Designing a minibinder for a bacterial radical SAM protein

The target is a bacterial radical SAM core domain-containing protein, possibly just one domain of it.

Target sequence: MTARDQTLSIRNHDRDLAGLTYVYPVLSRRAGGVSVGINLNPNNACNWHCAYCQVPGLVRGRAPEIDLSLLEAELSDFLHALVEGDYLERHVPEGLRVVRDIAFSGNGEPTSAAAFPEVVSLVVRLRDAVGLGREVPLRLITNGSLIGQARVREGLRRLGEAGGEVWFKVDAGTQASIERINGVSLDPDVVARNLTVSAGLCTTWVQTCMFRWDGASPPGEDIDAYIELLMRAGPERIAGVLLYGIARPSMQPEAVHLAPLDEVELEAIAAKVRKKGLMVRISP

Starting binder sequence: SRRYRIYIFEFAGFLFLIVEFPRGRFDPGFLERLRDRLRKAGRDFRFIARETPDGDFYVIFIFRR

Predicted starting complex, target first:
């Protein structure tokens, strides 16, 4: 008997039967606890198509309309389970039995949700209602491309007021490289401006993925343009840079072109960025 | 040697298979083989790819129990 679970194709719209739609846990050894994830893109849609993306079946598009009542039910139940009773003791290894953050991250661009500001407010209220407070920061992992929309800026403003953080993706500094790597035609001056706006609304870190393309390291000119973009955005406004390489295969057709940089190469790039006054952490 | 770490997390009748990939030990074909095995077993599931701000990478499979 090979009956399919009704959740895969037709049932993407039956959130209660398909499992939790938005909320999922991550156990983070590096952070020493549980990260509560919120996937606003259960449809696997992103407005970018990054060469390195890990989402199988990624489609170009926006988040669906967010069912705020369902999100509230899922997150409230999940947070209560994590903070009350013995749930962590029953299901989580010793040393990881604490909630470390709540993160807007998943299978697409979270800020493409029309109700993104309302989602931020809802999540802040539910975090606070279970007694977690600002010690458990809200974190947004975003490509930053939609910050020109007032609703997105309002969401970031609310996130910043709640003590949250933005992890803003910048992988390249030329239009040609952005197009190749992120799958969008985007002016680097617009990226720099969006990064400046983000840093003015909320504590903002830069996330950067660096890798070989067809065996070649990023050219010096591309690294220089990347650094120049960060300088235009205002390096004193940026909290720091997380520079990482490819440690896992892409799920995208471009995977055949990509290979990891070694630690010496990543350190060389980091050294150039540090010379400009930015703090850099490498995760190769 | 271990190439990944798996946690099983159960909540509200759902099972979460959380796969953590330590840096430098990732088997490129592992995710595809795992996905294929689950599909051959007749399992419907959701898949979430998660990068953390700390640079760790996770894949979460979600099933109805």
């Amino acid at each position: 008997m090979t009956a399919r679970d009704q959740t895969l194709s037709i049932r993407n719209h039956d959130r209660d039967l398909a499992g939790l739609t938005y909320v999922y846990p991550v156990l983070s050894r590096r952070a020493g606890g549980v990260s509560v994830g919120i996937n606003l893109n259960p449809n696997n849609a992103c407005n970018w198509h990054c060469a390195y993306c890990q989402v199988p079946g990624l489609v170009r598009g926006r988040a669906p309309e967010i069912d705020l009542s369902l999100l509230e039910a899922e997150l409230s139940d999940f947070l209560h389970a994590l903070v009350e009773g013995d749930y962590l003791e029953r299901h989580v290894p010793e040393g990881l039995r604490v909630v470390r953050d709540i993160a807007f991250s998943g299978n697409g661009e979270p800020t493409s949700a029309a109700a993104f500001p309302e989602v931020v407010s809802l999540v802040v209220r539910l975090r606070d209602a279970v007694g977690l407070g600002r010690e458990v920061p809200l974190r947004l992992i975003t490509n930053g491309s939609l910050i020109g929309q007032a609703r997105v800026r309002e969401g970031l403003r609310r996130l910043g007021e709640a003590g949250g953080e933005v992890w803003f993706k910048v992988d390249a500094g030329t239009q040609a490289s952005i197009e190749r790597i992120n799958g969008v035609s985007l002016d680097p001056d617009v990226v720099a401006r969006n990064l400046t706006v983000s840093a003015g609304l909320c504590t903002t870190w830069v996330q950067t993925c660096m890798f070989r393309w067809d065996g070649a390291s990023p050219p010096g000119e591309d690294i220089d343009a990347y650094i120049e973009l960060l300088m235009r955005a205002g390096p004193e406004r940026i909290a720091g840079v997380l520079l990482y390489g490819i440690a896992r295969p892409s799920m995208q057709p471009e995977a055949v072109h990509l290979a990891p940089l070694d630690e010496v190469e990543l350190e060389a790039i980091a050294a150039k960025v540090r010379k400009k006054g930015l703090m850099v952490r490498i995760s190769p | 040697s271990r190439r990944y770490r798996i946690y099983i997390f159960e909540f509200a009748g759902f099972l979460f298979l959380i796969v953590e990939f330590p840096r430098g030990r990732f088997d490129p074909g592992f995710l595809e083989r795992l996905r294929d095995r689950l599909r051959k077993a007749g399992r419907d599931f959701r898949f979430i790819a998660r990068e953390t701000p700390d640079g760790d990478f996770y894949v979460i499979f979600i099933f109805r129990r």

Every structure and outcome here is a computed prediction, and none has been tested by experiment.

Trial 1. Problem: What is your verdict on changing the binder's Phe47 to Leu and Ile60 to Met: a help, a hindrance, or neither? Solution: A large predicted hindrance, so the starting design remains the running best. Both sit on strands, where Phe47 rests on target Pro56 and hydrogen-bonds through its backbone to target Asn107, while Ile60 lies against target Tyr24. The edited binder cannot be placed with confidence. A flat ring and a rigid, branched side chain may fit better than their replacements, but neither edit is tested alone.

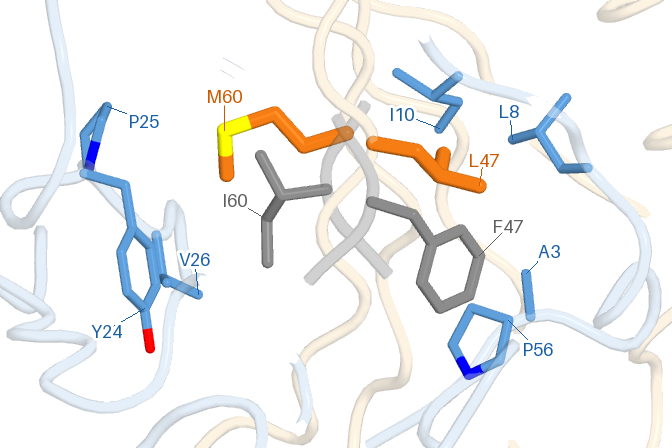
Phe47 to Leu and Ile60 to Met with target Tyr24, Pro25, Val26 and Pro56; close-ups show old side chains in gray, new ones in orange and target residues in blue. Only one of the repeated predictions is pictured each time, with dashes for its possible hydrogen bonds; a bond that most other predictions lack is treated as absent in the text.

Trial 2. Problem: If the binder adopts Glu10 to Pro, is it worth keeping? Solution: Yes, predicted binding improves, and the edit is carried forward. Glu10, on the first strand, only grazes target Tyr87 and His91. Pro10 settles against His91, and its backbone hydrogen-bonds to Tyr87. Proline's ring offers a compact nonpolar surface and restricts the backbone, which may hold it in position for that bond.

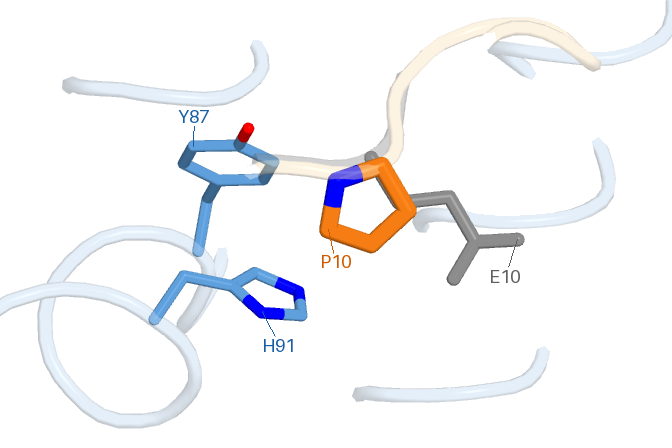
Glu10 to Pro with target Tyr87 and His91.

Trial 3. Problem: What do the binder edits Ala12 to Arg and Phe14 to Leu do to the interaction? Solution: They tighten it in the prediction, and both join the running best. Ala12, in a loop, has no lasting contact, whereas the long, positive Arg12 forms a salt bridge with target Asp77. On the second strand, Phe14 covers target Leu17 through Leu20, while the smaller Leu14 keeps to Leu20. Binder Phe9 also gains contact with target Phe78. The salt bridge is a plausible source of the gain, though the edits arrive together.

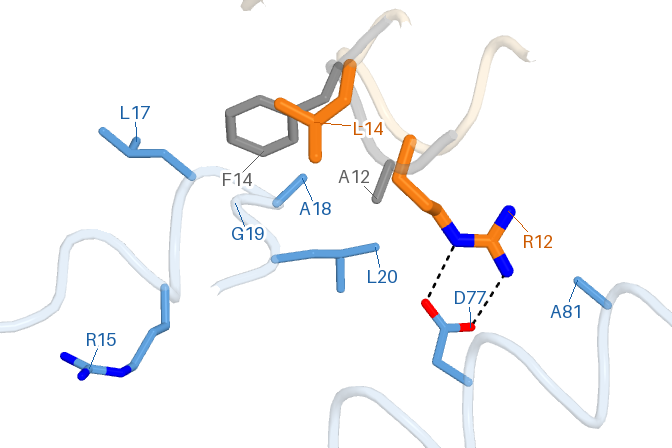
Ala12 to Arg and Phe14 to Leu with target Leu17 through Leu20, Asp77 and Ala81.

Trial 4. Problem: Suppose the running best acquires Arg12 to Ala and Arg46 to Ile: which way does binding move? Solution: Downward, by prediction, so neither edit stays. Ala12 gives up the salt bridge to target Asp77. On the third strand, Arg46 donates a hydrogen bond to the backbone of target Leu20; the nonpolar Ile46 side chain cannot, and merely brushes target Ala18. Either loss, or both, could explain the decline.

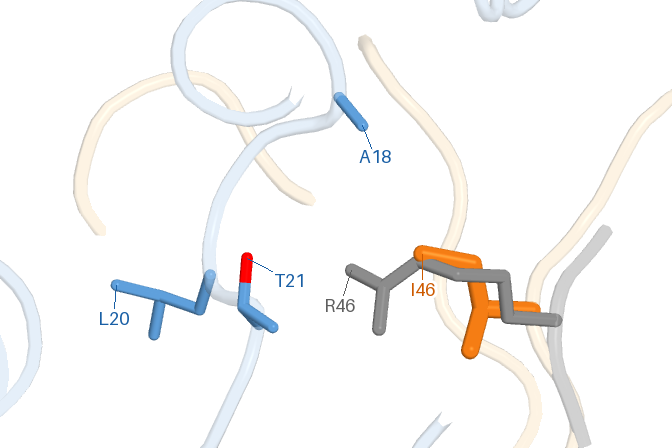
Arg46 to Ile with target Ala18, Leu20 and Thr21.

Trial 5. Problem: Are the binder edits Arg50 to His and Ile62 to Gln harmful or helpful to the complex? Solution: Helpful, the prediction says, and both enter the running best. On the third strand, Arg50 lies against target Tyr24 and Val26 and hydrogen-bonds to target Ser35. The shorter His50 keeps that packing, adds target Ser105 and bonds to Tyr24 instead. On the fourth strand, Ile62 makes no consistent contact, but Gln62 meets target Gly19 and Leu20, its amide bonding to the Leu20 backbone. Binder Ala49 also gains a backbone-to-backbone bond with target Gly106. Both new side chains seem well matched to nearby polar groups, and the credit cannot be divided.

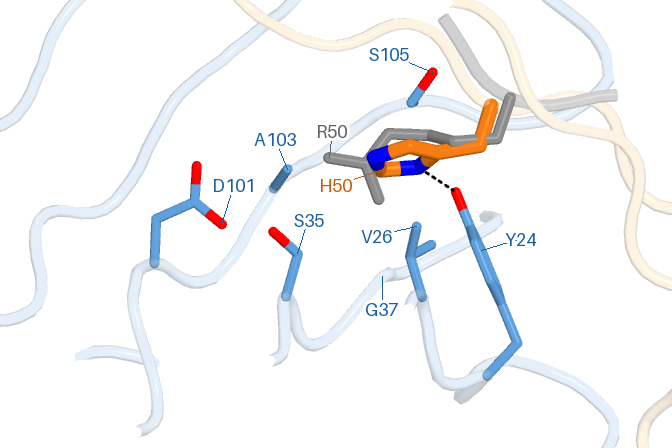
Arg50 to His with target Tyr24, Val26, Ser35 and Ser105.

Trial 6. Problem: Is there any binding penalty from the binder edits Arg23 to Pro and Asp44 to Arg? Solution: None is predicted, and no bonus either, so the running best stands. Both are loop positions. Arg23 hydrogen-bonds to target Ser283 but sits against the like-charged target Arg30; Pro23 loses both and rests on target Pro284. Relief from repulsion may offset the lost bond. Asp44 has no stable partner, and Arg44 only skims target His13, Asp16 and Leu17.

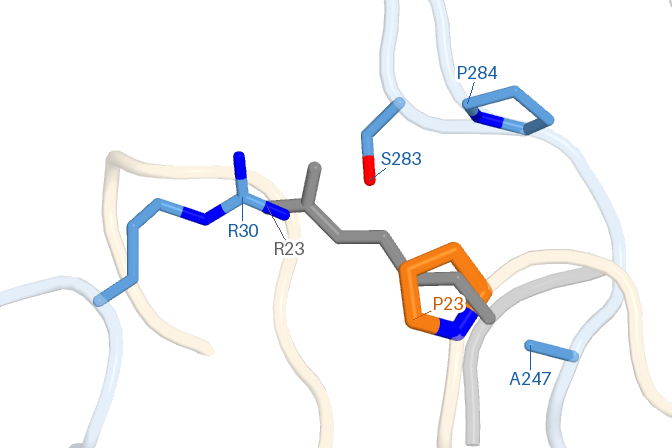
Arg23 to Pro with target Arg30, Ser283 and Pro284.

Trial 7. Problem: How do you judge the binder edits Asp54 to Glu and Tyr58 to Trp: help, hindrance, or neither? Solution: A predicted hindrance, and both are dropped. Asp54, in a loop, forms a salt bridge with target Arg281. Glu54 has the same charge yet loses the bridge, bonding through its backbone to target Ser283. On the fourth strand, Tyr58 lies along target Val26, Leu27 and Ser28 and hydrogen-bonds to Ser28; the bulkier Trp58 bonds to the Leu27 backbone instead. Either replacement may be too large to preserve the original geometry.

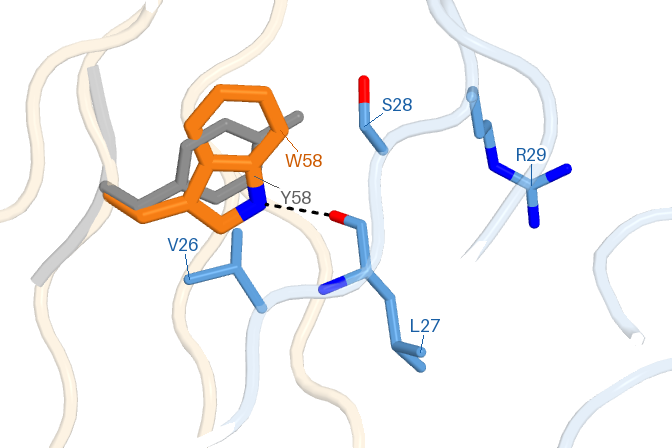
Tyr58 to Trp with target Val26, Leu27, Ser28 and Arg29.

Trial 8. Problem: If the binder takes on Ile18 to Tyr and Arg46 to Lys, are they worth keeping? Solution: No, predicted binding declines sharply, and the running best is unchanged. Ile18, on the second strand, nestles against target Pro25 and Val26. Tyr18 leaves them for target Leu27, bonding to its backbone. Lys46 keeps arginine's bond to the target Leu20 backbone and adds another to target Ala18. Binder Tyr58 loses its bond to target Ser28. The bulky tyrosine may disturb a close nonpolar fit, though lysine cannot be cleared. New hydrogen bonds need not make a better design.

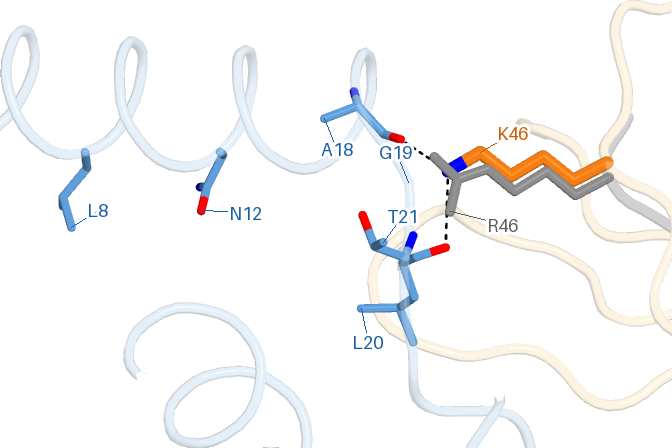
Arg46 to Lys with target Ala18, Gly19, Leu20 and Thr21.

Trial 9. Problem: What do the binder edits Arg23 to Pro and Thr52 to Gly do to the interaction? Solution: Nothing notable; the modelled interaction holds, and neither is kept. Pro23 again trades target Arg30 and Ser283 for Pro284. Thr52, on the third strand, bonds through its backbone to target Gln207, whereas the flexible Gly52 loses that bond and only brushes target Arg139 and Trp167. Binder Glu51 gains a backbone bond to Arg139, which may compensate.

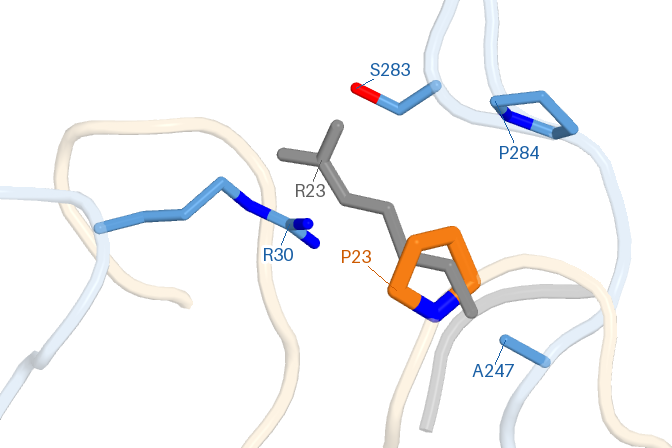
Arg23 to Pro with target Arg30, Ala247, Ser283 and Pro284.

Trial 10. Problem: If the running best acquires Pro53 to Ile and Phe57 to Thr, which way does binding move? Solution: Steeply downward in the prediction, so both are discarded. Pro53, in the loop between the third and fourth strands, sits against target Arg139 and Trp167, and Phe57, on the fourth strand, leans on target Arg248. After the edits the binder shifts on the target: Ile53 lands on target Val26 and Ser28, and Thr57 scarcely reaches target Gln54 and Ala247. Proline may shape the turn, and an aromatic ring suits an arginine neighbour, so either loss could unseat the binder.

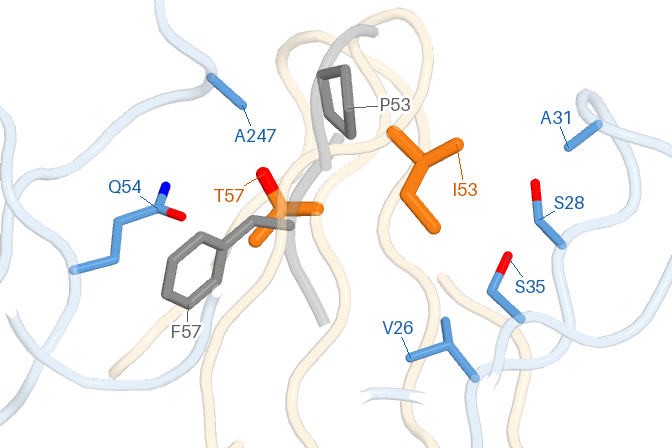
Pro53 to Ile and Phe57 to Thr, with the old binder laid onto the new pose, near target Val26, Ser28, Gln54 and Ala247.

Trial 11. Problem: Is the binder edit Ile48 to Val harmful or helpful? Solution: Neither; it is predicted to be roughly neutral and is not carried forward. On the third strand, both side chains press against target Tyr24 and Asn39. Valine is smaller but still branched and nonpolar, which appears to be enough.

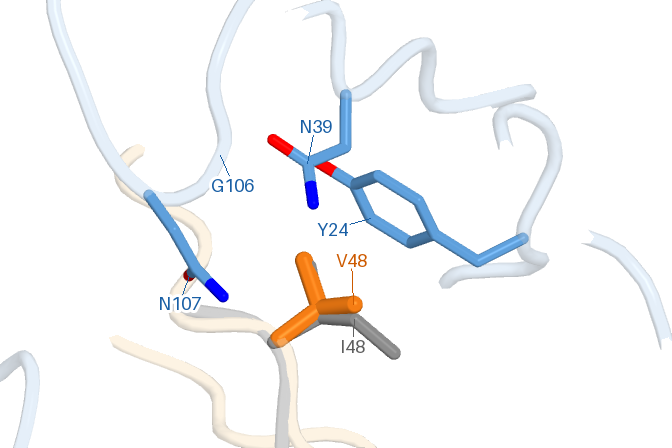
Ile48 to Val with target Tyr24, Asn39, Gly106 and Asn107.

Trial 12. Problem: Does the binder pay any penalty for Phe26 to Leu and Arg35 to Ser? Solution: No penalty is predicted, nor any bonus, and the running best stays. Phe26, in a loop, spans target Ile246 through Pro249, and Leu26 keeps all of these but Ala247. In the helix, Arg35 touches target Pro56, which the short Ser35 no longer reaches. Leucine seems to supply enough nonpolar surface, and the Pro56 contact from position 35 looks dispensable.

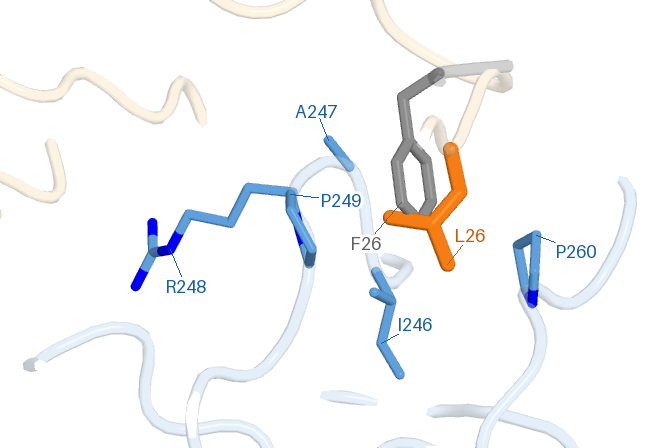
Phe26 to Leu with target Ile246, Ala247, Arg248 and Pro249.

Trial 13. Problem: What is your verdict on the binder edit Ile48 to Glu: help, hindrance, or neither? Solution: A large predicted hindrance, and it is rejected. Where Ile48 fits against target Tyr24 and Asn39, Glu48 makes only glancing contact with them and with target Thr21 and Asn107, and the binder shifts position. Since valine is tolerated, the likely cause is a charge that finds no partner where nonpolar packing is needed.

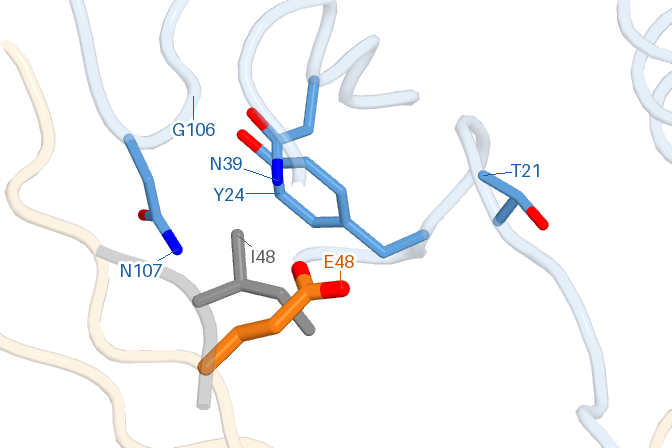
Ile48 to Glu with target Thr21, Tyr24, Asn39 and Asn107.

Trial 14. Problem: If the binder adopts Arg43 to Lys, is it worth keeping? Solution: Not especially; predicted binding barely changes, and the edit is left out. Neither side chain at this loop position makes lasting contact with the target, and the positive charge is preserved, so little is at stake.

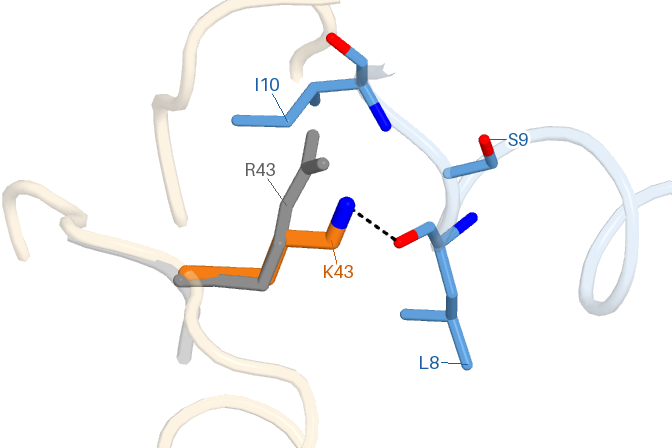
Arg43 to Lys with target Leu8, Ser9 and Ile10.

The best design overall is the one from trial 5, carrying Glu10 to Pro, Ala12 to Arg, Phe14 to Leu, Arg50 to His and Ile62 to Gln. It is predicted to bind far better than the start, with a confidently modelled interface.

Final binder sequence: SRRYRIYIFPFRGLLFLIVEFPRGRFDPGFLERLRDRLRKAGRDFRFIAHETPDGDFYVIFQFRR

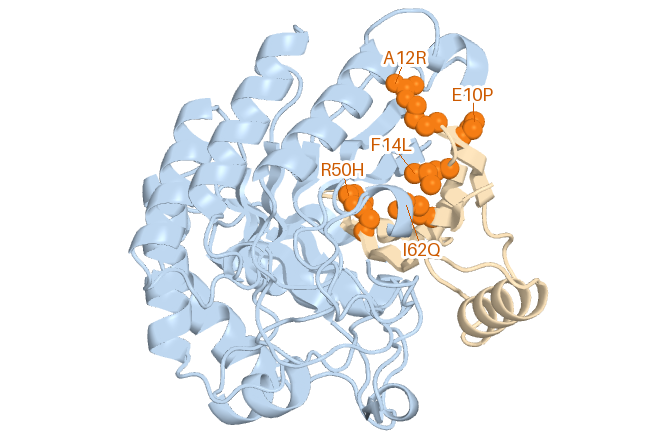
The whole final complex, with the target pale blue, the binder pale orange and side chains that differ from the start as orange spheres.

What, then, does this target want? The predictions favor a nonpolar strand surface, with binder Phe9, Phe11, Phe16, Ile18 and Ile60 covering target Leu20, Tyr24 through Leu27 and the helix around Phe78. Binder position 48 needs a nonpolar side chain such as Ile or Val against target Tyr24, and Pro suits position 10 beside target Tyr87 and His91. Binder Phe47 through Thr52 supply backbone hydrogen bonds, while Glu51, Asp54 and Asp56 pair with target Lys169, Arg281 and Arg30.

On evidence from paired edits, the predictions also favor binder Arg12 facing target Asp77, with Leu14 nearby, His50 beside target Tyr24, and hydrogen-bond donors at 46 and 62 for the target Leu20 backbone. Binder positions 23, 26, 35, 43, 44 and 52 tolerate the changes tried. What the predictions disfavor most clearly is a negative charge at binder position 48. They also advise caution in replacing the binder rings at 47, 53 and 57, changing Ile60, or enlarging 18, 54 and 58, although each of these edits is tested only with a partner.